A methionine set between two prolines marks this binding site on the (S)-ureidoglycine aminohydrolase cupin domain-containing protein from Micrococcaceae. The binder is a 93-residue minibinder. All structures and effects on binding described here come from prediction, with no laboratory measurement behind them.

Target sequence: MSAVATTIGAARWPMPNPVSPERVISGQPATSTLVLNDCVRAQSGLWKVSPGEFTTKLTGYQEFIHIVEGQGKLVRDDGETIILQPGVVVSLPEGWAGRWLIEATLVKVYTMVRSG

Starting binder: LYRQLLQVLEQMAREGLISAADYRSYRRRLLELQRIYQEARGMSRRERRALEREDLRQWINEIEHQYINQGGGPNPALFKARIRQMRRVLRNN

Predicted complex (target, then binder):
Amino acid sequence: MSAVATTIGAARWPMPNPVSPERVISGQPATSTLVLNDCVRAQSGLWKVSPGEFTTKLTGYQEFIHIVEGQGKLVRDDGETIILQPGVVVSLPEGWAGRWLIEATLVKVYTMVRSG
Amino acid sequence: LYRQLLQVLEQMAREGLISAADYRSYRRRLLELQRIYQEARGMSRRERRALEREDLRQWINEIEHQYINQGGGPNPALFKARIRQMRRVLRNN
């Protein structure tokens, strides 16, 4: 099994998918996910999203995030706000619920660790 | 290949695993991929098939990623089974 490597500029991004309309608060955010590793316990890859505001909830996994491009915020349902910019690292526990507010197209490197 | 993937996607919608809006979005993208690769020119058959399979793999991955990011749904074990079914369809064709 060979190693997998890419850069943000060299990544072969899939065509973006609109965020589900029921999750969208404002804008027309669309996402592209490039999965680089997917095993029983964890998935890692790259995720890109265009500007907009939409909900998210971590059910059955926790997530470690490194922001490598873009600007925005993660706002927890209870008011916690995390400012997102290149270099920011975030650990989101299972059950975290809130919203992404994307101001400039944002790219994260992520690892989702499944609880089960 | 595409018909089998669409059948699984339709089954997921009937089972309540994905919303009607998501089903329509995923279906539209699946059919667009089919059109693109039916009309592809300027590459070998081998290159086309490789790109097509990679795009379909990522299409399946996006469906799973969106489900997880919305907080899952009422039957996560069944959702996982349907994703594995899609991956088997891709692997076997």
């Amino acid at each position: 099994m060979s190693a997998v490597a890419t850069t943000i500029g060299a990544a072969r991004w899939p065509m973006p998918n609109p965020v589900s309309p029921e999750r969208v608060i404002s804008g027309q955010p669309a996402t592209s996910t490039l999965v680089l590793n997917d095993c029983v316990r964890a998935q890692s890859g790259l995720w890109k999203v265009s500007p907009g505001e939409f909900t998210t909830k971590l059910t059955g996994y926790q997530e470690f995030i490194h922001i490598v491009e873009g600007q925005g915020k993660l706002v927890r349902d209870d008011g916690e706000t995390i400012i997102l910019q290149p270099g920011v690292v975030v650990s989101l526990p299972e059950g975290w619920a809130g919203r992404w507010l994307i101001e400039a197209t944002l790219v994260k490197v992520y690892t989702m660790v499944r609880s089960g | 290949l595409y018909r089998q993937l669409l059948q699984v996607l339709e089954q997921m919608a009937r089972e309540g695993l994905i919303s009607a809006a998501d089903y329509r979005s995923y279906r539209r993208r699946l059919l667009e991929l089919q059109r693109i690769y039916q009309e592809a020119r300027g590459m070998s058959r081998r290159e086309r098939r490789a790109l097509e399979r990679e795009d379909l793999r990522q299409w399946i991955n996006e469906i799973e990623h969106q489900y997880i990011n919305q907080g899952g749904g009422p039957n996560p074990a069944l959702f996982k089974a349907r994703i594995r079914q899609m991956r088997r369809v891709l692997r076997n064709n």

## Variant 1: R29N

Examined for binding, R29N gives a large predicted gain over the start and becomes the current lead. The starting binder cannot be placed reliably, so there are no arginine contacts to compare. The asparagine, in helix 2, rests against target M15 and hydrogen-bonds to target N17 and the P16 backbone. A short amide probably suits this loop because it can pair with polar groups at close range.

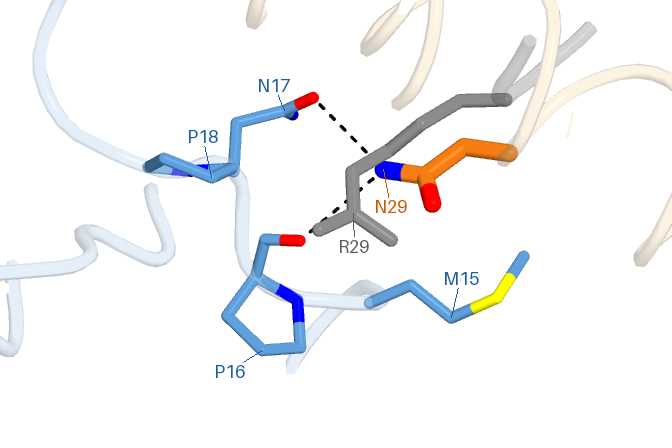
R29N beside target M15, P16, N17 and P18, with the old side chain gray, the new one orange and target residues blue. The close-ups each come from a single predicted structure, whose polar contacts are dashed; the text goes by what most predictions agree on, which may be fewer bonds.

## Variant 2: Y26F+I68R

Y26F+I68R is expected to bind on par with the current lead, which stays. Either ring at 26 lies against target N17, so the hydroxyl looks dispensable. In helix 3, R68 keeps isoleucine's contacts with target Y61 and M112 and adds a hydrogen bond to target Q43. It also brings positive charge near target R114, possibly cancelling the benefit.

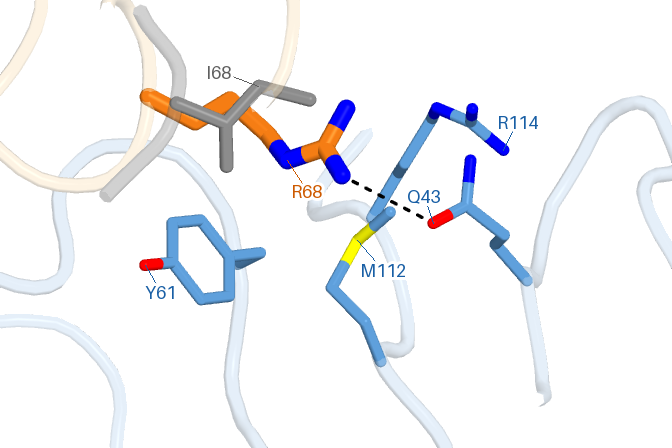
I68R among target Q43, Y61, M112 and R114.

## Variant 3: Q58M+E62D

For Q58M+E62D, the predicted call is no real change, and neither helix 3 substitution is kept. Methionine preserves the packing against target P14 and L34 but cannot make glutamine's hydrogen bond to the target V35 backbone. The shorter acid at 62 still bonds to target T33 while losing target T31 and N17. Those contacts appear expendable here.

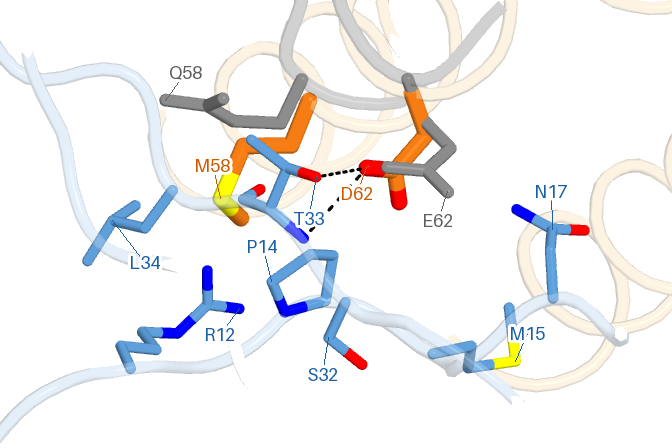
Q58M+E62D near target P14, N17, T33 and L34.

## Variant 4: A21W+I68V

The A21W+I68V variant keeps its predicted affinity, leaving the lead unchanged. In helix 2, alanine touches only target P21, whereas tryptophan also covers target P18 and S20. The smaller valine at 68 holds target Y61 but loses target M112. The two effects may offset each other, or both may be small.

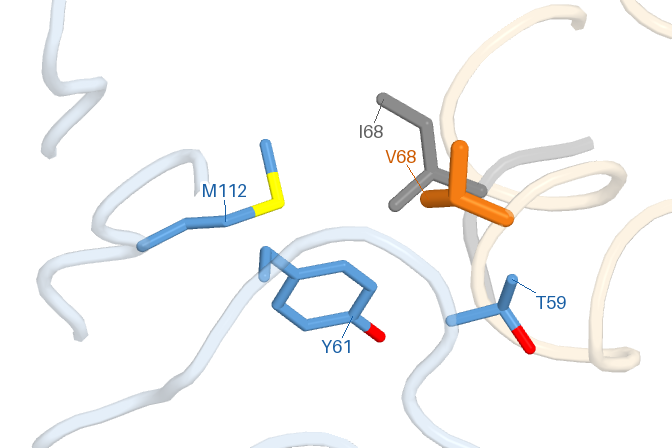
I68V beside target T59, Y61 and M112.

## Variant 5: S25V+Q58F

S25V+Q58F underperforms the current lead by a wide margin in the prediction and is dropped. In helix 2, valine trades serine's hydrogen bond to target N17 for contact with target P18. Nearby, binder Y26 leaves target N17, and binder N29 loses its bond to the target P16 backbone.

F58 keeps target P14 and L34 but gives up the bond to target V35. Methionine loses that bond without evident cost, so the likelier causes are the missing serine hydroxyl or the ring's bulk.

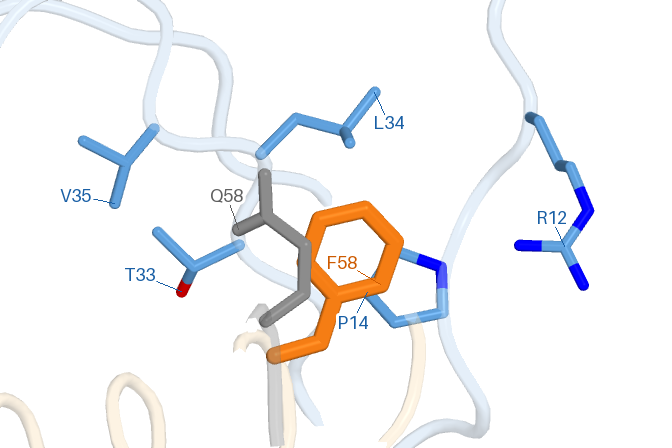
Q58F near target P14, L34 and V35.

## Variant 6: I68E+N69Q

With I68E+N69Q, the computed result is a gain in binding, and both substitutions carry forward. Like isoleucine, E68 touches target M112, but it adds a salt bridge to target R114, and a backbone hydrogen bond replaces the packing on target Y61. Q69, also in helix 3, retains asparagine's bonds to target T56, K57 and Y61 and reaches T56 with its side chain too. Either charge pairing or longer reach could be responsible.

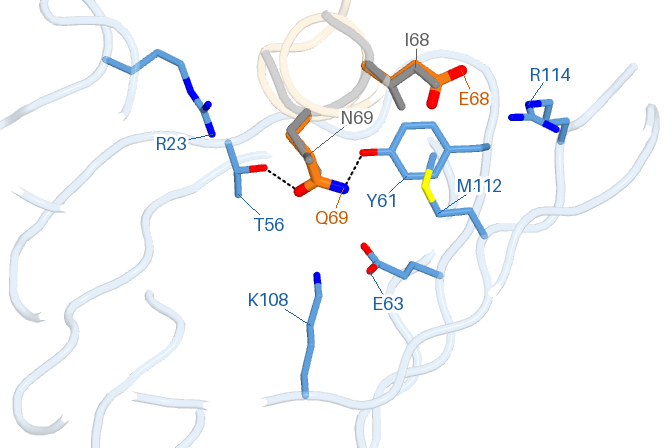
I68E+N69Q with target T56, Y61, M112 and R114.

## Variant 7: E54Q

E54Q is expected to bind about as well as the current lead and is not adopted. Acid and amide alike only graze target R12 from helix 3, which may be why removing the charge matters little.

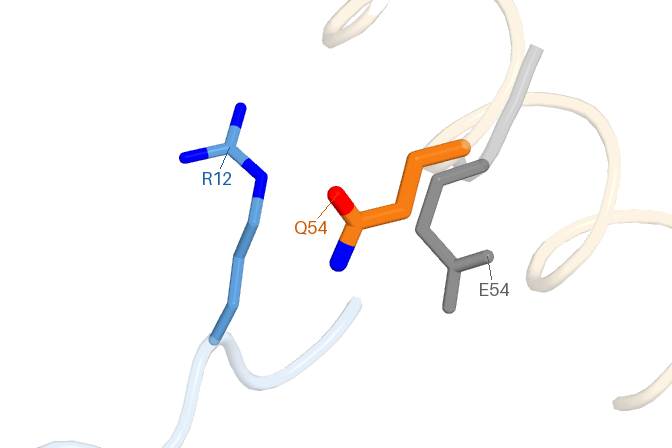
E54Q beside target R12.

## Variant 8: D22Y+G71H

The predicted call on D22Y+G71H is reduced binding, so the lead stands. In helix 2, tyrosine removes a negative charge near target E22 but sacrifices aspartate's hydrogen bond to target S20. In the binder loop, glycine's backbone bonds to target K57 and T59, whereas histidine merely leans on K57. Glycine may permit a backbone shape that histidine disfavors, though either substitution could cause the loss.

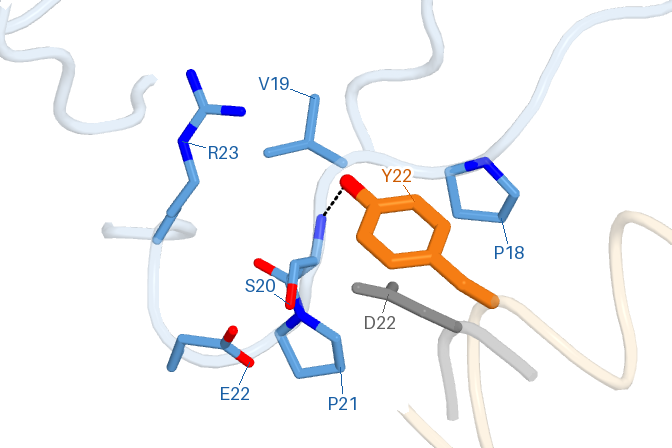
D22Y near target S20, P21 and E22.

## Variant 9: E62Q+Q69E

The E62Q+Q69E variant gains a great deal of predicted affinity and becomes the current lead. Q62 gives up glutamate's bonds to the target T31 and T33 side chains, keeps the T33 backbone bond and adds one to the target M15 backbone. It also nestles against target P14 and T33. Unlike a carboxylate, an amide can donate a hydrogen bond to a backbone carbonyl.

E69 loses the side-chain bonds to target T56 and Y61 but forms a salt bridge with target R23, and it both touches and hydrogen-bonds to target W47. Both changes make chemical sense, and this variant cannot divide the credit.

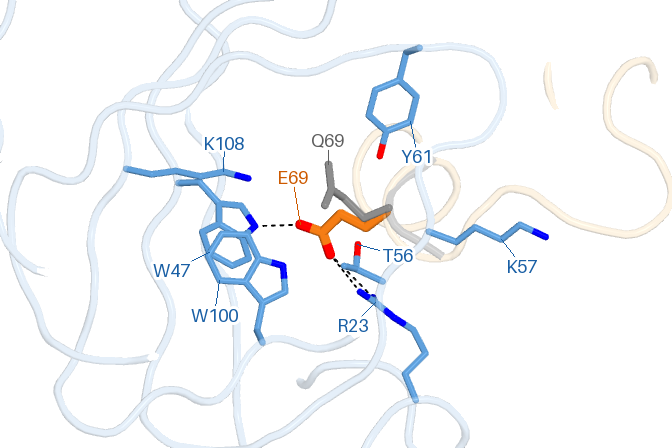
Q69E among target R23, W47, T56, K57 and Y61.

## Variant 10: S19N

S19N matches the current lead in predicted binding and is left out. This binder loop serine only brushes target E22, while asparagine hydrogen-bonds to target S20 and E22. Binder Q66 meanwhile switches from target S20 to the P18 backbone, so the bonds may be rearranging without net benefit.

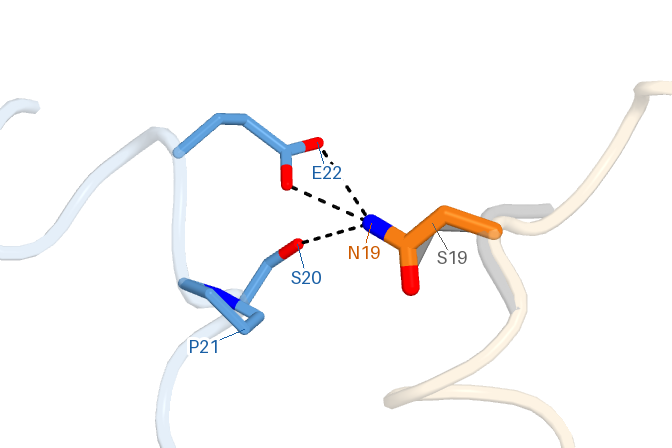
S19N beside target S20, P21 and E22.

## Variant 11: Q62F

For Q62F, the computed result is a large loss of binding, and glutamine stays. The ring lies against target N17, T31 and T33 but cannot reproduce the hydrogen bonds to the target M15 and T33 backbones. Glutamate, aspartate and glutamine all bond to the T33 backbone, suggesting that this spot needs a polar partner.

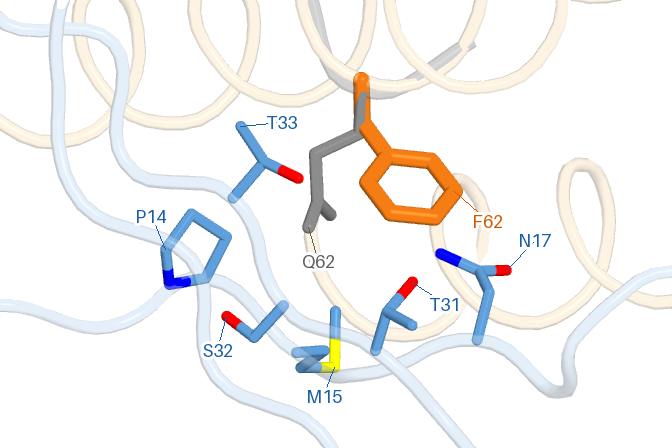
Q62F near target M15, N17, T31 and T33.

## Variant 12: N29F+Y37E

N29F+Y37E is expected to bind far more weakly than the current lead and is discarded. F29 touches target P14 and M15 but forfeits asparagine's bonds to target P16 and N17. Further along helix 2, E37 loses only tyrosine's glancing contact with target R12. Position 29 is the likelier cause, given the effect of R29N alone.

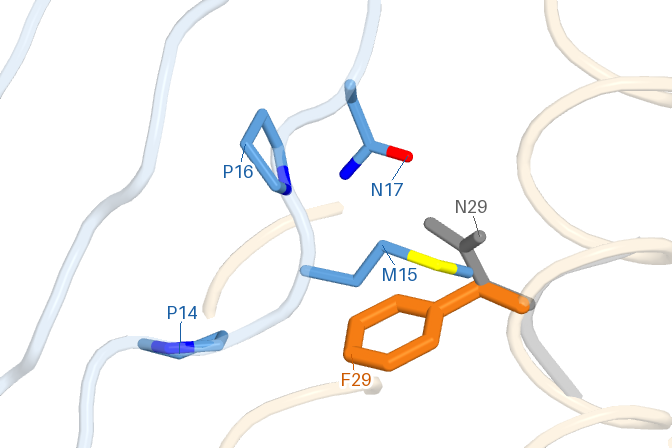
N29F against target P14, M15, P16 and N17.

## Variant 13: Y37D+E68Q

The prediction for Y37D+E68Q is essentially unchanged binding, so neither is retained. D37 loses the faint contact with target R12, and tolerance of an acid here further implicates N29F in the previous variant. Q68 keeps glutamate's contacts with target Y61 and M112. The salt bridge to target R114 is already absent in the current lead, so charge at 68 appears optional.

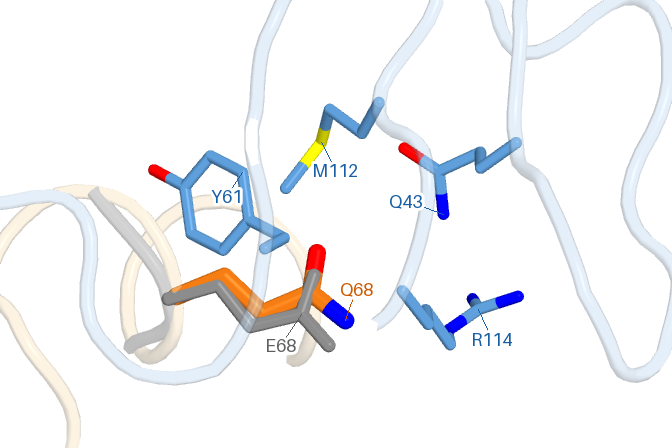
E68Q with target Q43, Y61, M112 and R114.

## Variant 14: E32D+H65R

The E32D+H65R variant holds its modelled affinity without displacing the lead. Either acid at 32, in helix 2, touches target M15. In helix 3, arginine preserves histidine's packing against target T33 and Y110. Its new salt bridge to target E63 may be offset by repulsion from target K108.

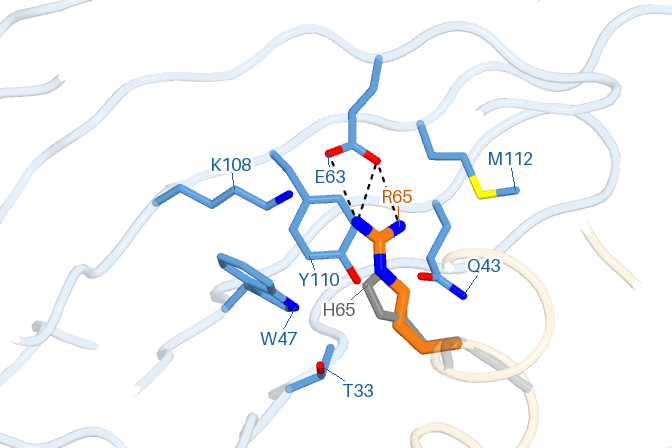
H65R among target T33, E63, K108 and Y110.

## Variant 15: I36Q+E69P

I36Q+E69P stands level with the current lead in the prediction and is not taken up. Neither residue at 36, in helix 2, makes lasting target contact. Proline abandons glutamate's interactions with target R23, W47, T56 and K57, instead meeting target Y61 and M112 and bonding through its backbone to target T59. This alternative arrangement may compensate, so the R23 salt bridge does not look essential.

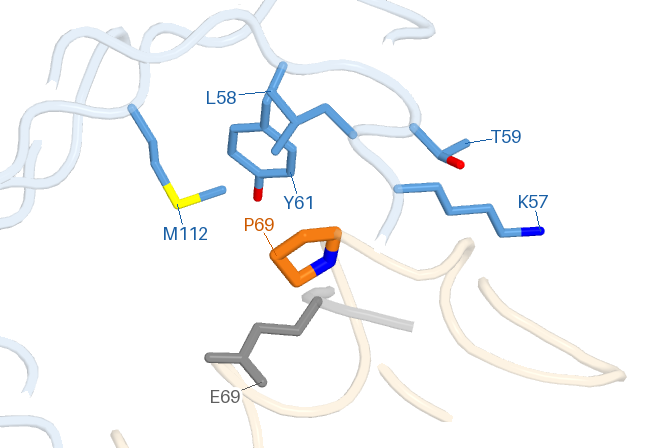
E69P near target K57, T59, Y61 and M112, with the old binder superimposed on the new pose.

## Variant 16: R57Y

For R57Y, computed binding comes out at parity, and the lead is unchanged. The helix 3 arginine hardly reaches target V35, and tyrosine finds no stable partner, consistent with a peripheral position.

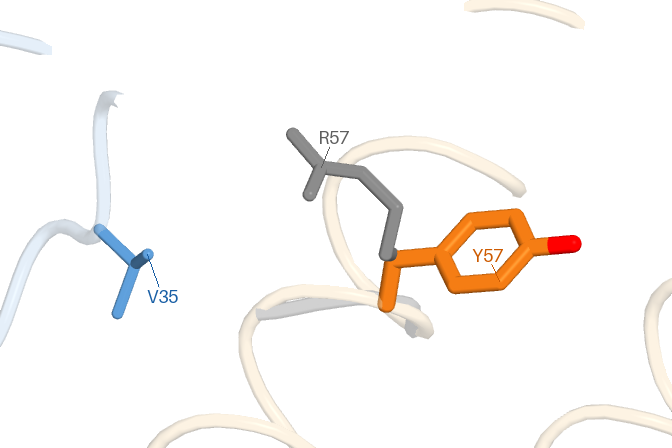
R57Y beside target V35.

## What the target wants

The best design overall is variant 9, which carries R29N+E62Q+I68E+N69E relative to the start and is predicted to bind far better.

Final sequence: LYRQLLQVLEQMAREGLISAADYRSYRRNLLELQRIYQEARGMSRRERRALEREDLRQWINQIEHQYEEQGGGPNPALFKARIRQMRRVLRNN

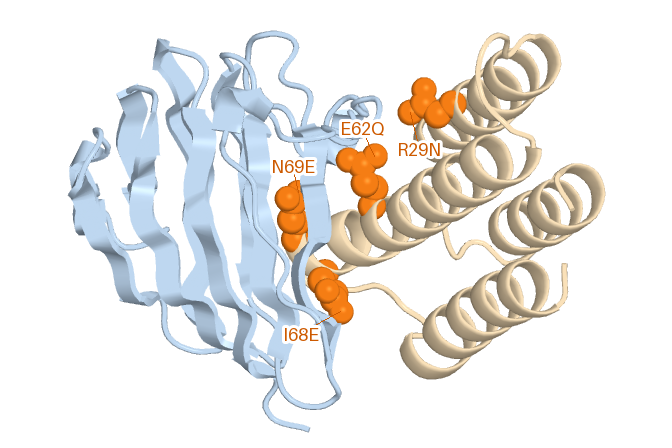
The final complex, with the target pale blue, the binder pale orange and side chains that differ from the start as orange spheres.

The predictions favor amides at binder positions 29 and 62, where they can hydrogen-bond to the target backbone at M15, P16 and T33. Around them, the favored arrangement has serine at 25 and an aromatic ring at 26 against target N17, with glutamine or methionine at 58 over target P14 and L34.

At the other end, glutamates at binder 68 and 69 fit well, although alternatives are tolerated. Binder D22 and G71 are best kept, since replacing them together weakens predicted binding. Above all, the predictions argue against replacing the polar side chains at 29 and 62 with phenylalanine, or making 25 and 58 hydrophobic together.